An antibody Fv against a DUF3168 domain-containing protein

The starting design was an antibody Fv, a heavy and a light variable domain, modelled against a largely helical face of a DUF3168 domain-containing protein. All structures and binding changes here came from computational prediction and scoring of interfaces, and none was measured.

Target sequence: MKDFLSEILRALKQALNVEIYPLSREKEKMQNAFIIYEVLSEELILSLDDKILNKDFELNLRLYAPKYKDLRELKSKLEIFVLDFHKKPIEFLINGEEKDELGGFFMSEIFITYRL

Starting design: VH: QVQLVQSGAEVKKPGASVKVSCKASGYTSPNDKIHWVRQAPGQGLEWMGYINLNDGLTNYHQNFKDRVTMTRDTSISTAYMELSRLRSDDTAVYYCARVNRLDLLEGLTIPWGQGTTVTVSS VL: DIVMSQSPSSLSASVGDRVTITCKSSQSYRIKTLDKDLVAWYQQKPGKSPKLLIYWADNRASGVPDRFSGSGSGTDFTLTISSLQPEDFATYYCQQQAYPWTFGQGTKLEIK

Residues are numbered sequentially along each chain, without an antibody numbering scheme.

Light CDR-L1 lay along a target helix. Light Y29 rested on target L83, light I31 on I80 and light L34 on S76. Light T33 touched target K75 and S76 and hydrogen-bonded to S76 and E79, and the backbones of light K32 and T33 also bonded to E79. Further along, target D84 formed salt bridges with heavy K33 and R101, a hydrogen bond with light Y99 and, through its backbone, another with heavy Y50. Heavy L102 sat among target A15, K77 and I80, while heavy N31, N54 and L57 met target A15, Q14 and H86, respectively.

Each mutant was compared with the reference, meaning the best design up to that point, initially the starting design.

1. Swapping I to N at light position 31, in CDR-L1, greatly reduced predicted binding. The isoleucine had rested against target I80, one branched hydrocarbon on another, whereas the asparagine mutant could not be placed reliably on the target. Asparagine is similar in size but polar, so it probably made a poor partner for this nonpolar patch. The starting design remained the reference.

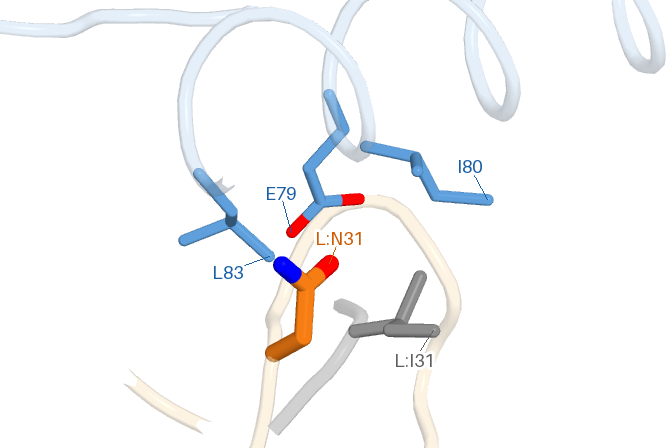
I to N at light position 31, overlaid on the earlier pose, with the old side chain gray, the new one orange and target E79, I80 and L83 blue. Only one of the repeated predictions is pictured each time, with dashes for its possible hydrogen bonds; only those that persist from model to model count as bonds in the text.

2. The mutant with A to Y at light position 98, in CDR-L3, was a better predicted binder. Alanine had made no lasting contact, but tyrosine reached target L83. The likely benefit was that a broad ring could cover leucine surface beyond the reach of a methyl group. This mutant became the reference.

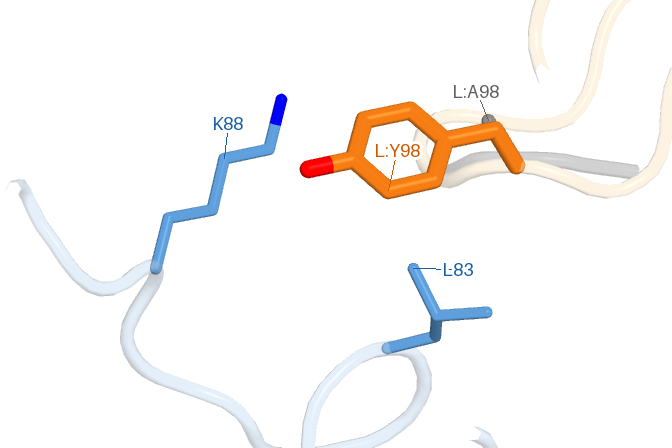
A to Y at light position 98, with target L83 and K88.

3. With Y to K at light position 99, also in CDR-L3, computed binding went down sharply. The tyrosine had both leaned on target D84 and hydrogen-bonded to it, and with lysine no dependable pose emerged. Lysine can pair with aspartate, but D84 already had heavy K33 and R101 as partners, so another positive charge may have been unwelcome, on top of the loss of the ring. The tyrosine stayed.

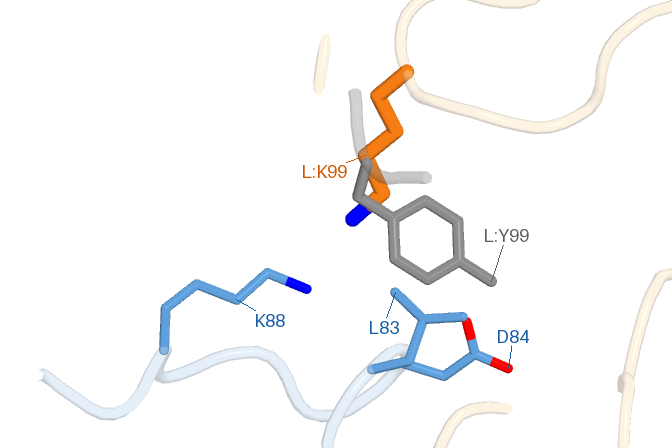
Y to K at light position 99, with target L83, D84 and K88.

4. A swap of D to N at heavy position 55, in CDR-H2, gave a poorer predicted binder. The aspartate had only grazed target Q14, and the asparagine held no consistent contact. The swap removed a negative charge while keeping the shape, but so faint a contact did not explain the decline. It was not carried forward.

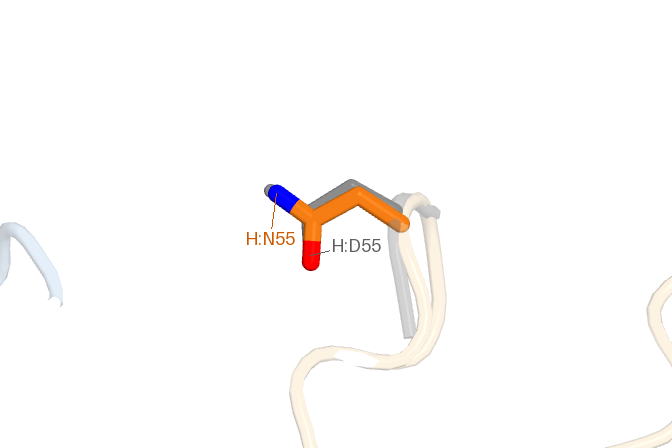
D to N at heavy position 55, with the old binder overlaid on the new pose and no target residue near enough to draw.

5. Predicted binding was improved by L to H at heavy position 57, in CDR-H2. In the reference, the leucine merely brushed target E7. Histidine hydrogen-bonded to target E7 and H86 and also lay against H86, suggesting that a flat ring with polar nitrogens suited this polar part of the site. Elsewhere, light T33 settled against target E79 and light L38 against L83. This mutant took over as the reference.

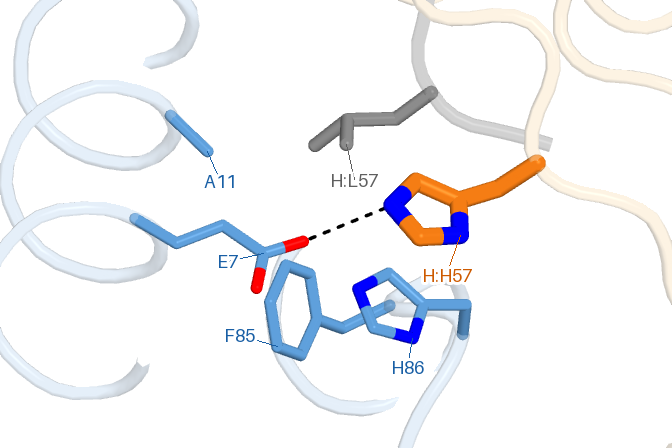
L to H at heavy position 57, with target E7, A11, F85 and H86.

6. Changing L to V at heavy position 105, in CDR-H3, left predicted binding about the same. The leucine had touched target K77, which the shorter valine no longer did, and heavy R101 also lost its close packing against target D84. Apparently these contacts contributed little. The reference kept its leucine.

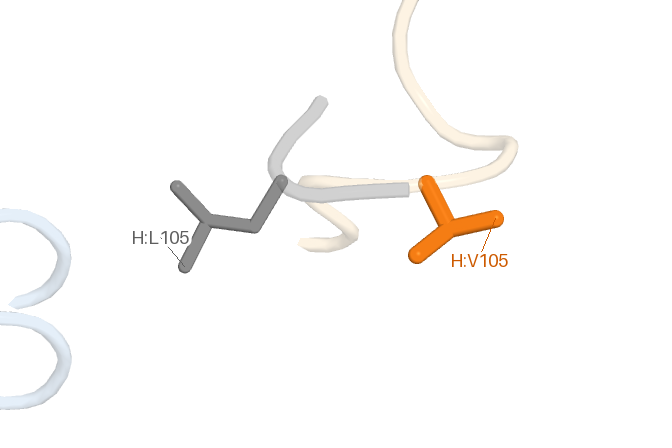
L to V at heavy position 105, with the old binder overlaid on the new pose and no target residue within drawing range.

7. The mutant with Y to R at light position 99 was a far poorer predicted binder. Tyrosine had supplied a hydrogen bond to target D84, while the arginine mutant had no trustworthy placement. Arginine is flat at its tip and a good hydrogen-bond donor, yet it fared like lysine. Together, the two swaps suggested a need for a neutral or aromatic side chain, without separating those properties. The reference stood.

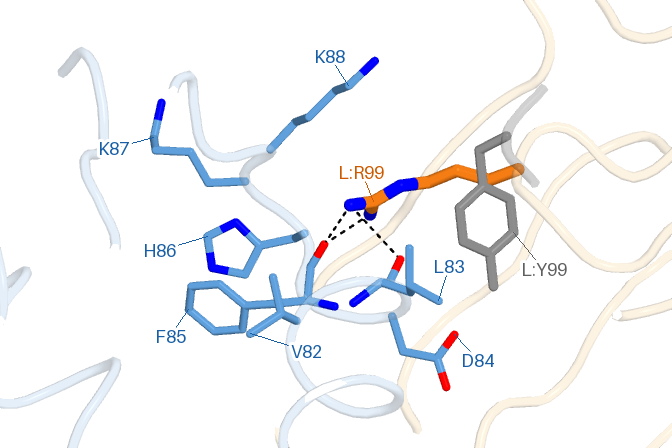
Y to R at light position 99, with the target stretch from V82 to K88.

8. After K to D at light position 32, in CDR-L1, computed binding went down steeply. The lysine's backbone had hydrogen-bonded to target E79; the aspartate made no stable contact, and the binder shifted. Light T33 now met target F92 and heavy L104 met I80, but heavy H57 lost its bond to H86, and heavy L102 left A15 and K77. Aspartate offers the same backbone, so repulsion from target E79 was a plausible cause: a side chain can matter even where the contact runs through the main chain. The swap was dropped.

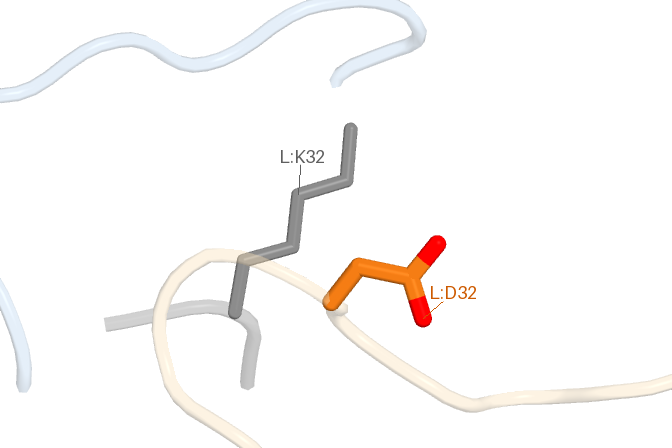
K to D at light position 32, with the old binder overlaid on the new pose and no target residue close enough to show.

9. Swapping Y to S at light position 29, in CDR-L1, made a much poorer predicted binder. The ring had lain on target L83, whereas serine found no regular partner. Light L38 also lost L83, and heavy E106 came close to the like-charged target E73. Uncovering the leucine probably accounted for much of the cost. Tyrosine was retained.

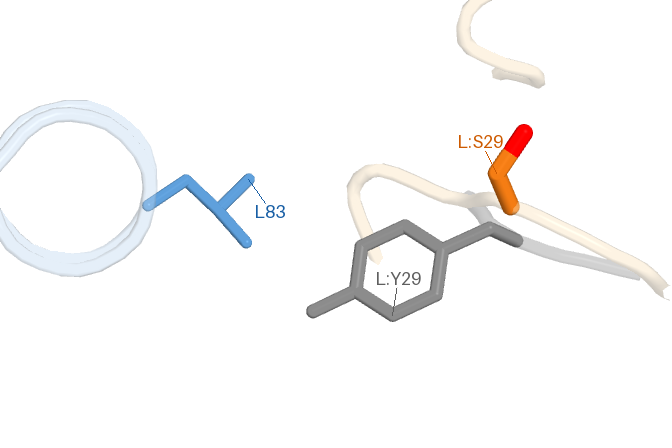
Y to S at light position 29, with target L83.

10. Predicted binding was essentially unchanged by N to D at heavy position 54, in CDR-H2. A marginal contact with target Q14 gave way to a salt bridge with target R10, and light Y98 gained a hydrogen bond to target K88. Meanwhile, heavy H57 lost its bond to target H86, and light L38 came away from L83. Gains and losses may have cancelled, which is why a new salt bridge must be judged with the rest of the interface. The swap was not kept.

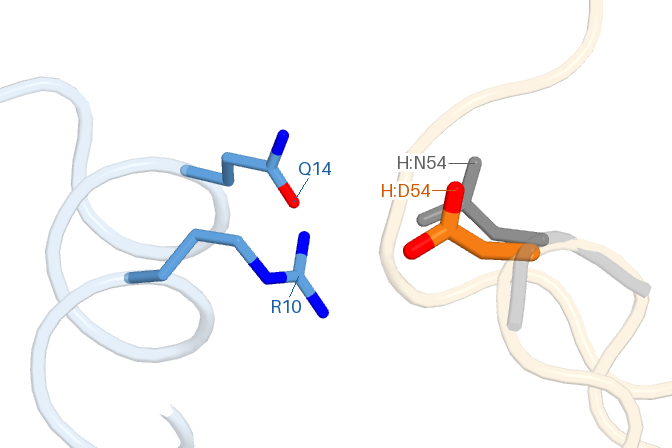
N to D at heavy position 54, with target R10 and Q14.

11. With H to S at heavy position 57, predicted binding was greatly reduced. Serine still touched target H86 but lacked the histidine's hydrogen bonds to E7 and H86. Leucine had offered bulk without polarity and serine offered polarity with little reach, so histidine probably did best by combining the two. It stayed in the reference.

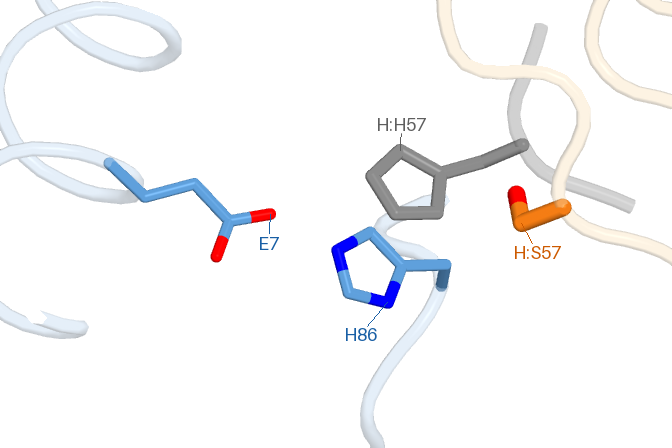
H to S at heavy position 57, with target E7 and H86.

12. On swapping L to W at light position 38, in CDR-L1, computed binding went up. Both side chains lay against target L83, but the wider indole ring presumably covered it more fully. Light Y98 lost its own contact with L83, hinting that the rings shared limited room around that leucine. This mutant became the reference.

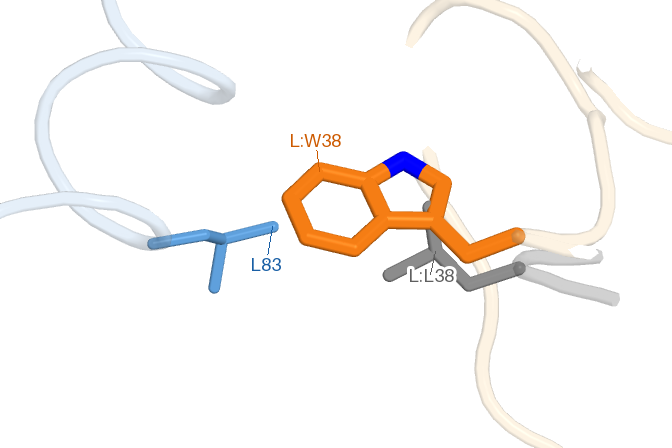
L to W at light position 38, with target L83.

13. The mutant with Y to V at heavy position 50, in CDR-H2, was neither a clearly better nor a clearly poorer predicted binder. By now the tyrosine only skimmed target D84 and H86, and valine made no persistent contact. Heavy K33 packed closer to target D84, heavy N59 bonded to the backbone of H86, and light Y98 replaced light Y29 on L83. The ring at position 50 seemed dispensable in this setting, but the reference did not change.

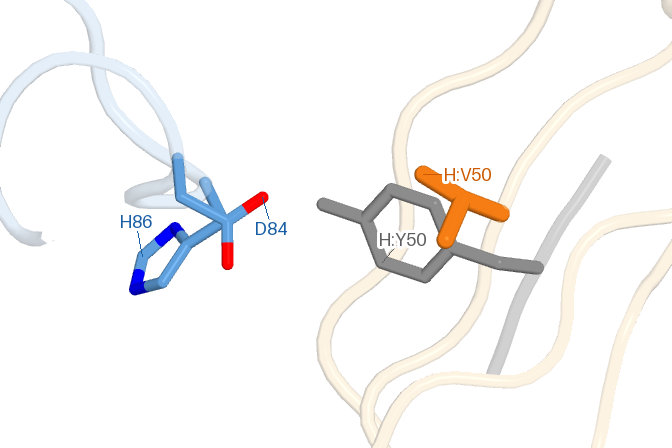
Y to V at heavy position 50, with target D84 and H86.

14. Computed binding held roughly level with L to I at heavy position 105. Both isomers rested on target K77 and I80, as might be expected of such similar side chains. Light Y98 regained target L83, while light Y29 lost it and light W56 lost I80. As with valine, the position appeared tolerant, and the leucine was kept.

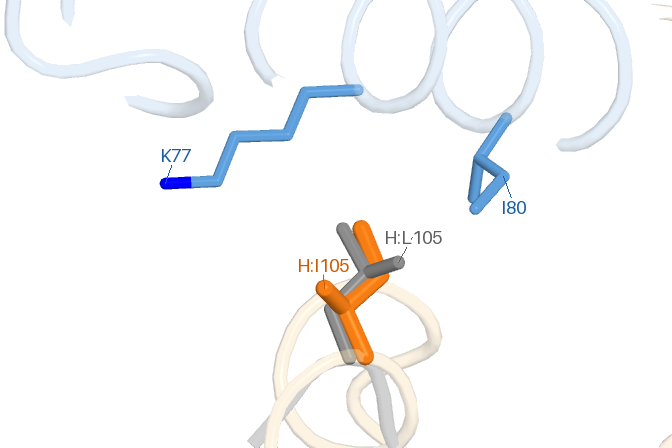
L to I at heavy position 105, with target K77 and I80.

The best design overall was mutant 12, which carried A to Y at light position 98, L to H at heavy position 57 and L to W at light position 38. It was a far better predicted binder than the starting design, although its interface was modelled with only moderate confidence.

Final design: VH: QVQLVQSGAEVKKPGASVKVSCKASGYTSPNDKIHWVRQAPGQGLEWMGYINLNDGHTNYHQNFKDRVTMTRDTSISTAYMELSRLRSDDTAVYYCARVNRLDLLEGLTIPWGQGTTVTVSS VL: DIVMSQSPSSLSASVGDRVTITCKSSQSYRIKTLDKDWVAWYQQKPGKSPKLLIYWADNRASGVPDRFSGSGSGTDFTLTISSLQPEDFATYYCQQQYYPWTFGQGTKLEIK

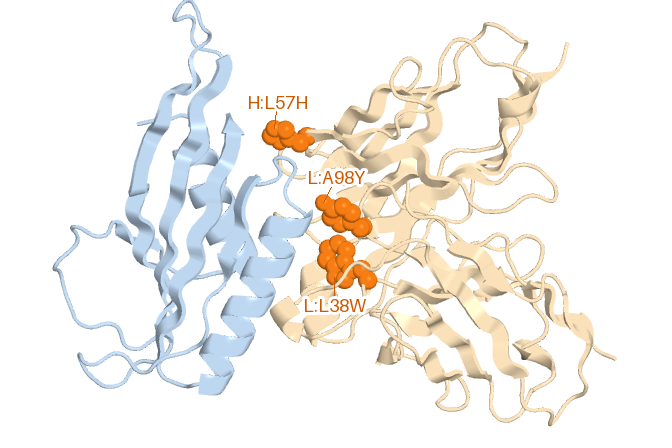
The whole final complex, with the target pale blue, the binder pale orange and the side chains that differ from the start as orange spheres.

Against this target, the predictions favored nonpolar cover for the helix residues I80 and L83: a branched hydrophobic side chain at light position 31 and large aromatics at light positions 29 and 38. Tyrosine was also preferred to alanine at light position 98, though its contact did not persist in the final model. Among polar contacts, they favored light Y99 beside target D84, which also paired with the untested heavy K33 and R101, and the backbone of light K32 and T33 against target E79. Histidine at heavy position 57 was the best partner tried for target H86. Heavy positions 50, 54 and 105 tolerated the swaps made there, while heavy position 55 preferred aspartate to asparagine for no evident reason. The changes the predictions most disfavored were small polar residues at light positions 29 and 31 or heavy position 57, a positive side chain in place of light Y99, and a negative one at light position 32, near target E79.